The starting design is an 81-residue minibinder that rests mainly on its third helix, with a small contribution from its fourth. Its target is the Sporulation and spore germination protein from Sphingobacteriia, possibly a single domain of it. All structures and binding outcomes here are computed predictions, not measurements.

Target sequence: MKKELYLVLIFTIFMIGACRTDSTKVTDENTSTKSAALEDLGKTLVVPWIVELNDSTQMMEIKKNPDADMTNLGPADIIDAINYKYPQIKLEWIKQEGDIAFVKIADARYLTSGSGTEGAKAYLAEVTFSLTELKGIKEVNYNFIEGDHARPGVYTRDDFKDFN

Starting design: QPPRLYDEAAIEAFVASETPRRRRPRFLARFVPDDPERREETEFQIISLLRFALRRAPSPDDRERVVEAVFEVMKRRARAR

Predicted complex (target, then binder):
Amino acid sequence: MKKELYLVLIFTIFMIGACRTDSTKVTDENTSTKSAALEDLGKTLVVPWIVELNDSTQMMEIKKNPDADMTNLGPADIIDAINYKYPQIKLEWIKQEGDIAFVKIADARYLTSGSGTEGAKAYLAEVTFSLTELKGIKEVNYNFIEGDHARPGVYTRDDFKDFN
Amino acid sequence: QPPRLYDEAAIEAFVASETPRRRRPRFLARFVPDDPERREETEFQIISLLRFALRRAPSPDDRERVVEAVFEVMKRRARAR
């Protein structure tokens, strides 16, 4: 049950028993002359830091995504990656002042009420760690309306110490 | 160079749109679920992917190729579901 909680967007992992999804996707027909490099676009749009459940400890952990390449990435690239992964939340970049990134969520109801407490914390951790990976950013200021599962304001990596 | 498979101006207007409830270009109909809730989420994923991909296109001549790649990704995702 906990595996599916923080992977809300990836429902099929648990149900299929870890076996066979790749056989139907990869071997499907369209092997035409389209550039293989262009088909990798969705694979290159990755969030630099991800939260995963550690099956041994039953605790969530924040870890660097091994597929992420931070070379030449800017704030807009991080925002687009987050929004691709979490399209229900719609994160908006506002500005950077000093070492603080300012972001906004115009309609935060999914984050504050729909995602659950663990889901909201995982989202905020992934955004905070990913944006603070950029040079010169140490803090993230979130502007959204507070709800049961999430509070606006300034976050740093230290706010997620219990993720290790 | 204008795109032949879809209207580039319509794609740019779609990407710049802030209101997901407004009428959407017909080229999305093949990749977007009928469910209104999933439709809005899918359209925003397409917007996010298009912005990322178009920002990284090295030249105007590459824009049509990038748009085609995005739609191939979205088509594969629609079949997988």

Along binder helix 3, Phe44, Gln45, Ser48, Leu49, Phe52 and Ala53 cover a surface that includes target Leu41, Leu45, Tyr84 and Pro87. Salt bridges flank this patch: binder Glu40 pairs with target Lys90, and binder Arg55 and Arg56 with target Asp77. From helix 4, Ala69 meets target Leu38.

## Candidate 1

What does Phe44Tyr + Ser48Tyr do on helix 3?

Result: Predicted binding is far weaker. Binder Phe44 originally lies against target Asn83, Pro87 and Lys90, and binder Ser48 against target Tyr84. The variant cannot be placed reliably, so crowding by the larger side chains is only a possibility.

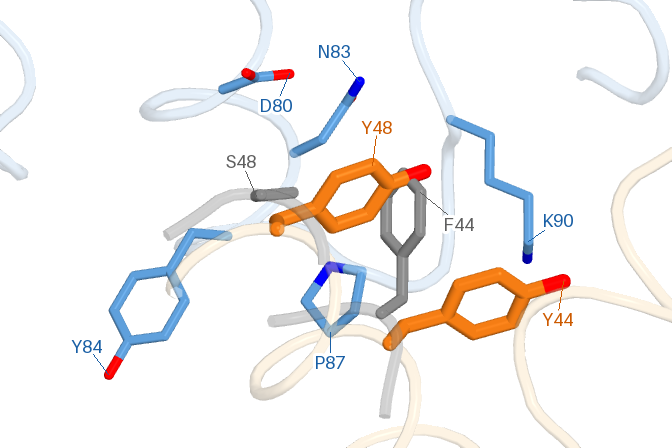
Phe44Tyr + Ser48Tyr near target Asn83, Tyr84 and Pro87, with old side chains gray, new ones orange and target residues blue. These views use one predicted model apiece and draw its polar contacts as dashes; the text goes by what most predictions agree on, which may be fewer bonds.

## Candidate 2

How does Ala53His fare on the same helix?

Result: It ranks far worse than the starting design. Alanine contacts target Leu41, while the histidine variant has no dependable pose. The ring may be hard to accommodate in this design.

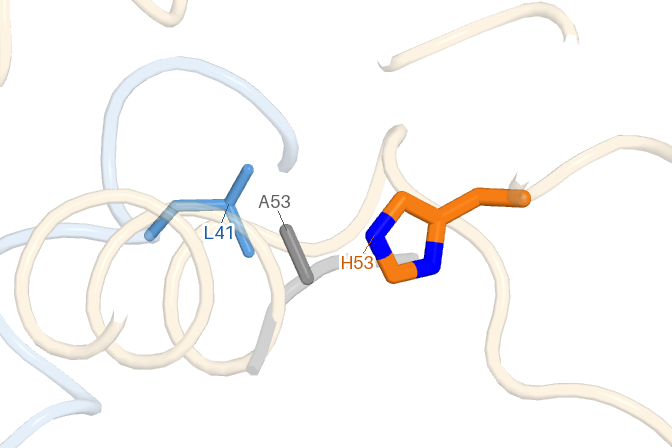
Ala53His beside target Leu41, overlaid on the earlier pose.

## Candidate 3

What follows from Arg56Gln + Lys75Ile?

Result: The ranking is about the same. Neutral Gln56 loses the salt bridge to target Asp77, and the binder shifts. Binder position 75, on helix 4, makes no lasting contact either way. This bridge appears dispensable here.

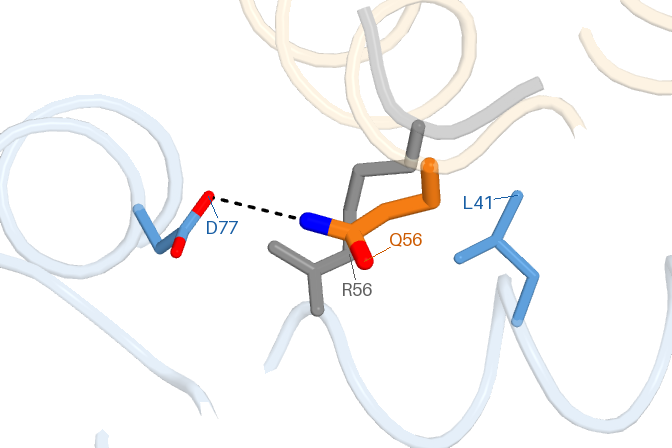
Arg56Gln with target Leu41 and Asp77.

## Candidate 4

Where does Arg56Asn + Val70Pro rank?

Result: It ranks worse. Asn56 trades the salt bridge to target Asp77 for a hydrogen bond, and the pose moves. Binder residue 70 only grazes target Leu41 before and after. Proline may disturb helix 4, though its effect is not isolated.

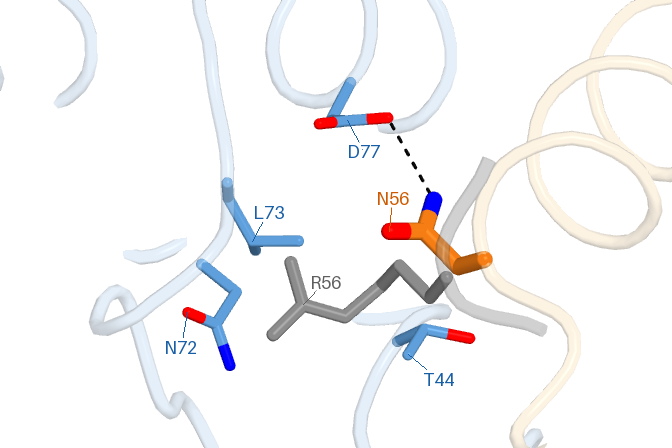
Arg56Asn near target Asn72, Leu73 and Asp77.

## Candidate 5

What happens with Ser48Ala alone?

Result: Predicted binding is essentially unchanged. In a shifted pose, alanine keeps contact with target Tyr84 and adds target Asp80, while binder Val73 reaches target Leu38. The serine hydroxyl seems unnecessary.

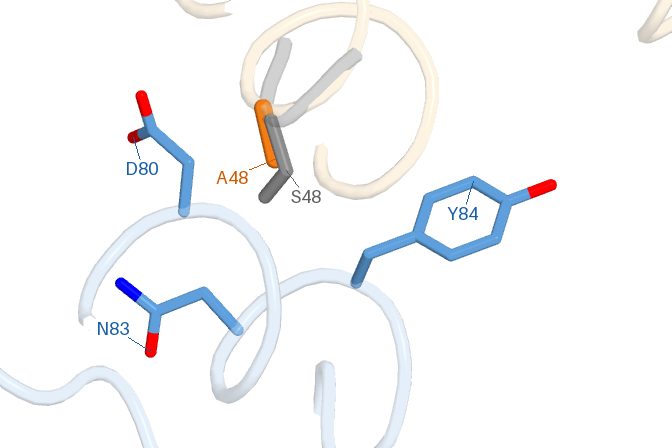
Ser48Ala with target Asp80, Asn83 and Tyr84.

## Candidate 6

How does Ala69Leu + Val73Tyr perform on helix 4?

Result: Predicted binding is stronger, making this the current lead. Leu69 retains the contact with target Leu38. Where valine only skims target Gly42 and Tyr84, binder Tyr73 lies across target Leu38, Leu41 and Gly42. The pose adjusts, bringing binder Glu72 and Arg76 against target Leu38 too. Together, the larger side chains probably cover this hydrophobic patch more fully.

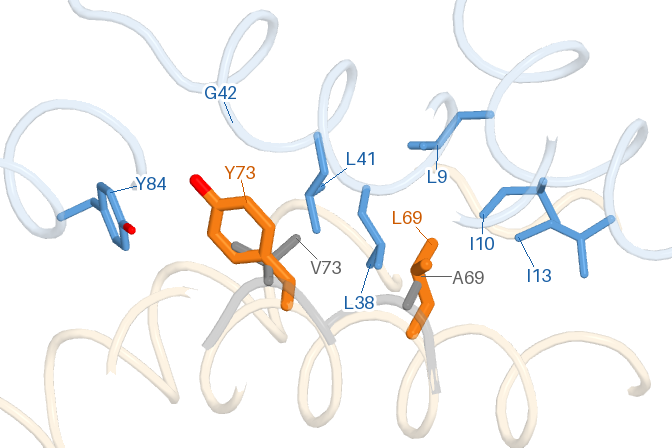
Ala69Leu + Val73Tyr near target Leu38, Leu41 and Gly42.

## Candidate 7

What does Ala53His + Pro58Asp do to the current lead?

Result: It ranks better and is carried forward. Alanine hardly reaches target Leu41, whereas His53 nestles against target Tyr6 and Leu41, hydrogen-bonding to the former and to the latter's backbone. In the binder loop, Asp58 gives up proline's contact with target Ile10 and sits near target Glu4, a potentially repulsive pairing.

As the binder shifts, its Phe52 gains target Leu73, its Arg65 meets target Phe11 and its Tyr73 hydrogen-bonds to target Tyr84, while its Leu49 loses target Leu41. The contrast with candidate 2 suggests that histidine depends on its setting, perhaps the altered helix 4 or loop.

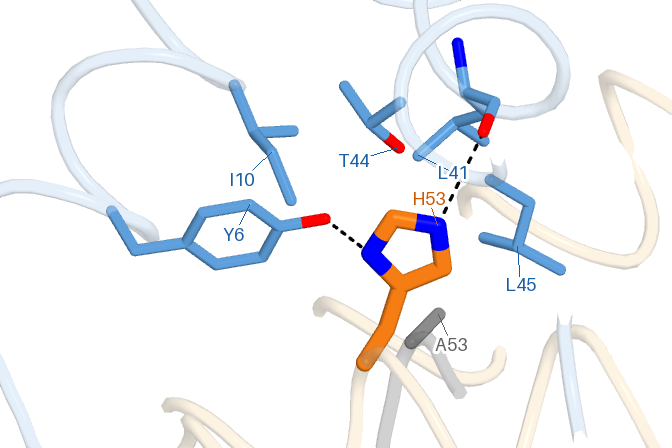
Ala53His among target Tyr6, Leu41, Thr44 and Leu45.

## Candidate 8

What is the effect of Phe44Gln + Asp58Pro?

Result: Predicted binding is much weaker. The pair removes the ring lying on target Asn83, Pro87 and Lys90 and restores the binder's loop proline. No trustworthy pose emerges, so contacts cannot show which mutation is responsible.

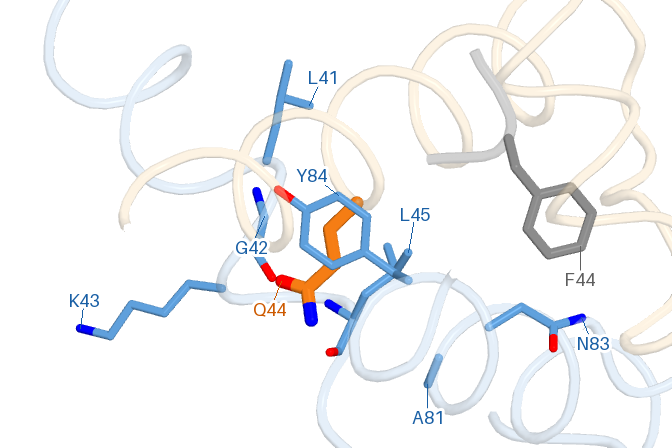
Phe44Gln overlaid on the earlier pose, with target Leu41, Leu45, Asn83 and Tyr84.

## Candidate 9

How does Ala57Pro + Glu72Lys compare?

Result: It ranks far worse. In the current lead, loop residue Ala57 brushes target Leu7, and binder Glu72 rests on target Leu38. The variant's placement is uncertain; either a stiffened loop or the charge reversal could contribute.

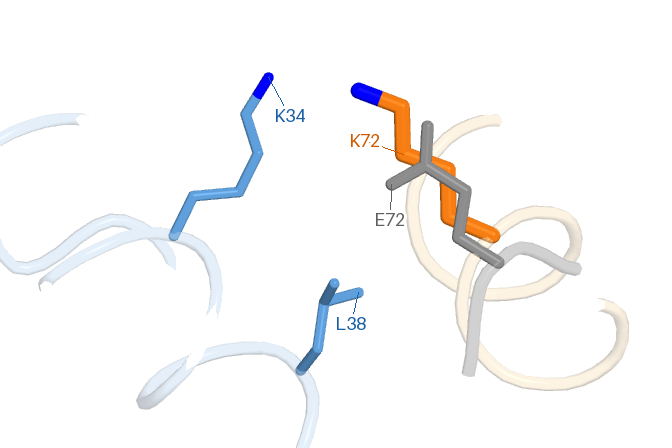
Glu72Lys near target Lys34 and Leu38, overlaid on the earlier pose.

## Candidate 10

What comes of Leu49Met, in the middle of helix 3?

Result: Stronger predicted binding makes this the current lead. Methionine keeps leucine's contacts with target Leu45 and Tyr84 and also reaches target Leu41. Its longer, flexible chain plausibly fits this hydrophobic surface better. Elsewhere, binder Ser48 and Glu72 gain target Asn83 and Lys34 respectively, while binder Tyr73 loses its hydrogen bond.

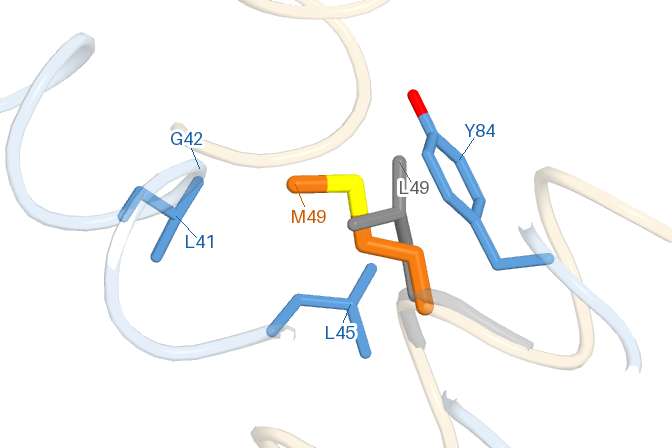
Leu49Met among target Leu41, Leu45 and Tyr84.

## Candidate 11

Where does His53Ala + Arg65Gly leave the design?

Result: It ranks worse. Ala53 loses the hydrogen bonds to target Tyr6 and the Leu41 backbone, and a shift takes binder Phe52 off target Leu73. Binder residue 65 has no stable contact in either design, so losing histidine is the likelier cause, although glycine could also loosen helix 4.

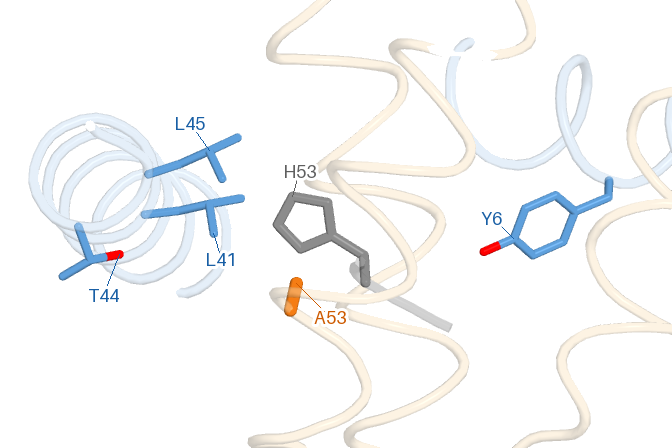
His53Ala with target Tyr6, Leu41, Thr44 and Leu45.

## Candidate 12

How does the binder respond to Tyr6Glu + Ser48Ala?

Result: Its ranking hardly moves. The binder's own residue 6 lies in a loop without persistent target contact. At binder position 48, alanine matches serine's contacts with target Asp80, Asn83 and Tyr84.

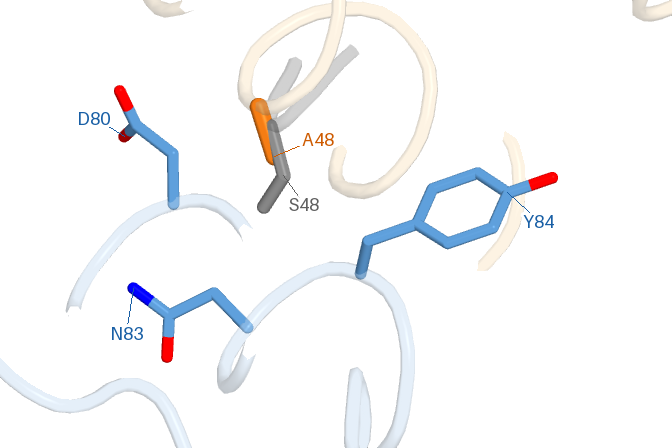
Ser48Ala beside target Asp80, Asn83 and Tyr84.

## Candidate 13

What happens with Gln45Leu + Ala57Met?

Result: Predicted binding becomes far weaker. Binder Gln45 lies against target Tyr84 and Pro87 and hydrogen-bonds to that tyrosine's backbone, which a leucine side chain cannot do. This loss may matter, but the variant lacks a reliable pose, and the loop methionine could share the blame.

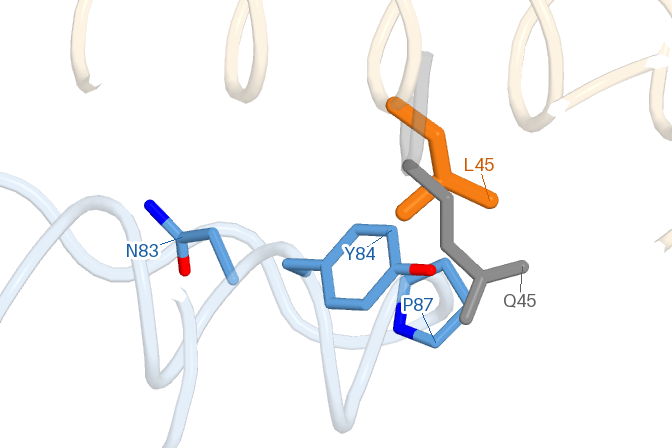
Gln45Leu near target Asn83, Tyr84 and Pro87.

## Candidate 14

How does Val67Ala fare on helix 4?

Result: It ranks about level with the current lead. Neither side chain consistently touches the target, which may explain the tolerance.

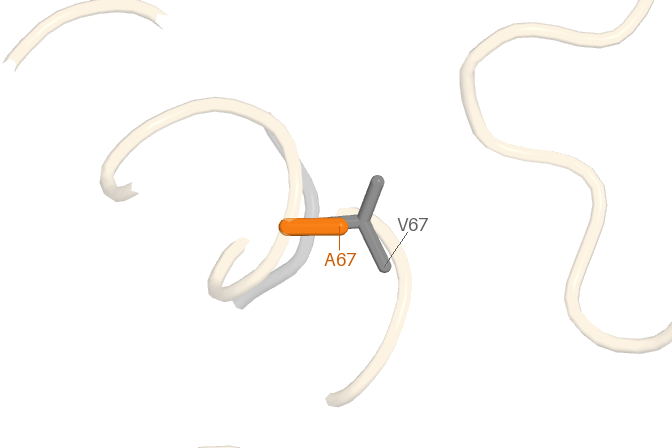
Val67Ala, with no target residue near enough to draw.

## Candidate 15

What follows from Pro25Ala + Phe44Gln?

Result: Predicted binding is far stronger, and this becomes the current lead. Gln44 keeps phenylalanine's contacts with target Asn83, Pro87 and Lys90, while binder residue 25 makes no lasting contact before or after. Binder His53 gains a hydrogen bond to target Thr44 and contact with target Leu45. Binder Ser48 and Glu72 lose the contacts gained in candidate 10.

An amide may suit this partly polar patch, and alanine may steady helix 2. Neither mutation earns sole credit, and candidate 8 shows that Gln44 does not guarantee a gain.

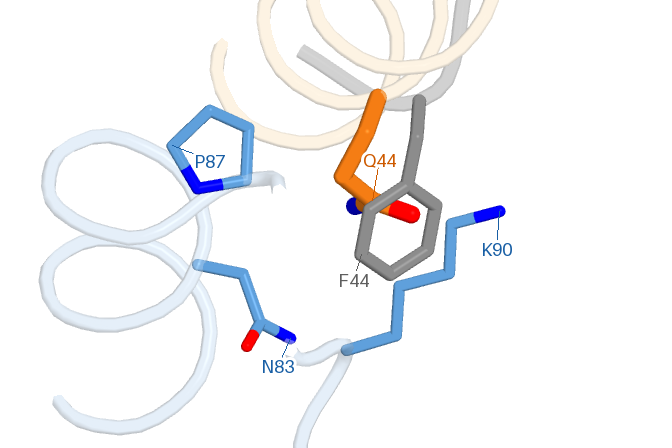
Phe44Gln beside target Asn83, Pro87 and Lys90.

## Candidate 16

What does Ile47Val + Ser48Ala do on helix 3?

Result: Predicted binding stays similar. Binder residue 47 remains out of regular contact, and Ala48 still meets target Asp80 and Tyr84. Binder Gln44 gains hydrogen bonds to the target backbone at Asn83 and Ile89, perhaps offset as binder Glu40 loses its salt bridge and binder Tyr73 leaves target Leu41.

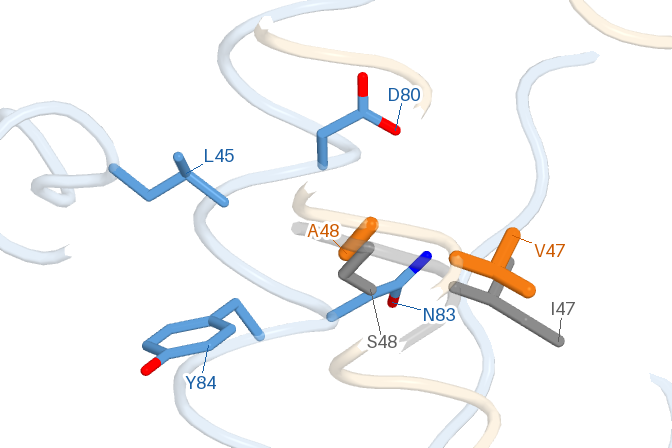
Ile47Val + Ser48Ala near target Asp80, Asn83 and Tyr84.

## Candidate 17

Where does Arg39Ala + Arg65Glu rank?

Result: It is roughly tied with the current lead. Binder residue 39 has no consistent target partner either way. Glu65 drops arginine's contacts with target Phe11 and Phe14, and binder His53 loses its hydrogen bond to target Tyr6, suggesting that these interactions are not essential.

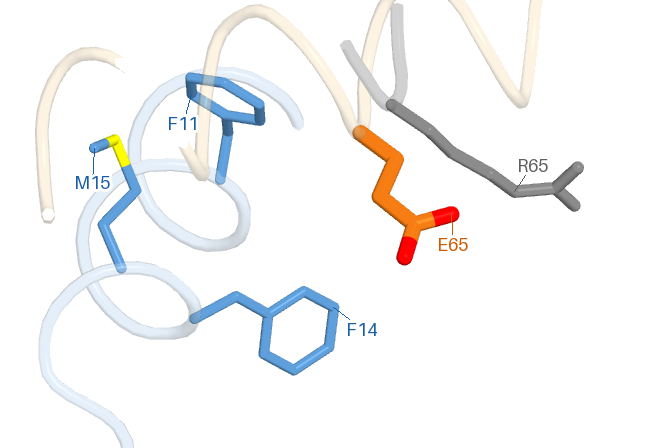
Arg65Glu with target Phe11, Phe14 and Met15.

## Candidate 18

How does Ser48Ala + Arg65Glu compare?

Result: There is little change in predicted binding. The pose shifts, but Ala48 preserves contact with target Asp80 and Tyr84. Binder Glu65 again lets go of target Phe11 and Phe14 at no evident cost.

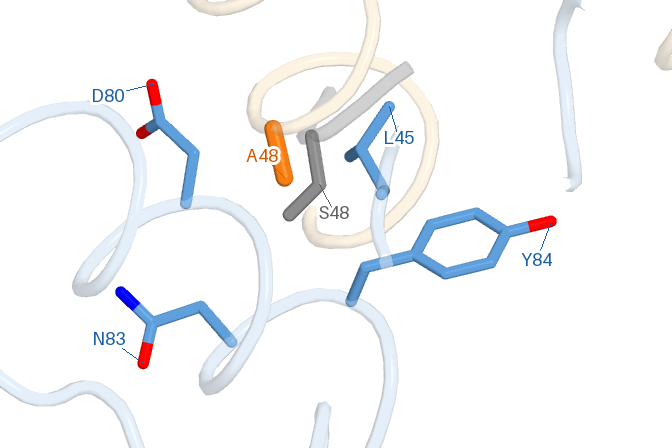
Ser48Ala near target Leu45, Asp80, Asn83 and Tyr84.

## What the predictions favor

Candidate 15 is the best design overall, ranking far better than the start, with a confidently modelled interface. It carries Pro25Ala + Phe44Gln + Leu49Met + Ala53His + Pro58Asp + Ala69Leu + Val73Tyr.

Final design: QPPRLYDEAAIEAFVASETPRRRRARFLARFVPDDPERREETEQQIISMLRFHLRRADSPDDRERVVELVFEYMKRRARAR

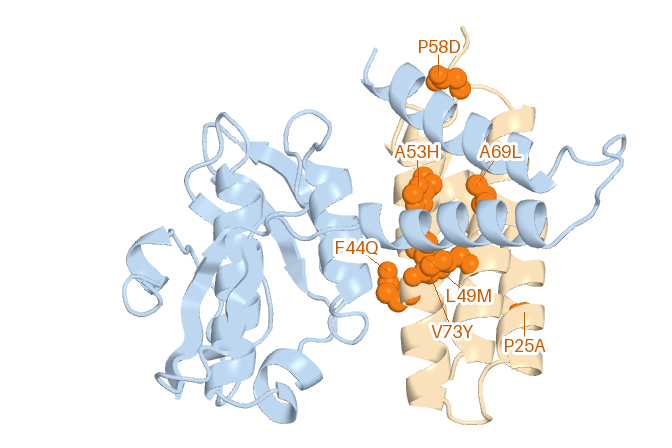
The final complex, with the target pale blue, the binder pale orange and side chains that differ from the start as orange spheres.

The predictions favor broad hydrophobic coverage of target Leu38, Leu41, Leu45 and Tyr84. The binder supplies it through flexible Met49, the only improvement isolated to one mutation, along with Leu69 and aromatic Phe52 and Tyr73.

Around that patch, the best-ranked binder offers hydrogen bonds from Gln45 and His53 and an amide at position 44. It also keeps acidic Glu40 opposite target Lys90, and basic Arg55 opposite target Asp77 and Asp80, though neither position is varied. Binder position 48 accepts small serine or alanine, and position 65 tolerates either charge.

Binder His53 and Gln44 are favored only in context, as each also appears in a far worse candidate. With the caution that the evidence comes from paired mutations, the predictions argue against tyrosines at binder positions 44 and 48, prolines at 57 or 70, lysine at 72, and replacing the hydrogen-bonding Gln45 with leucine.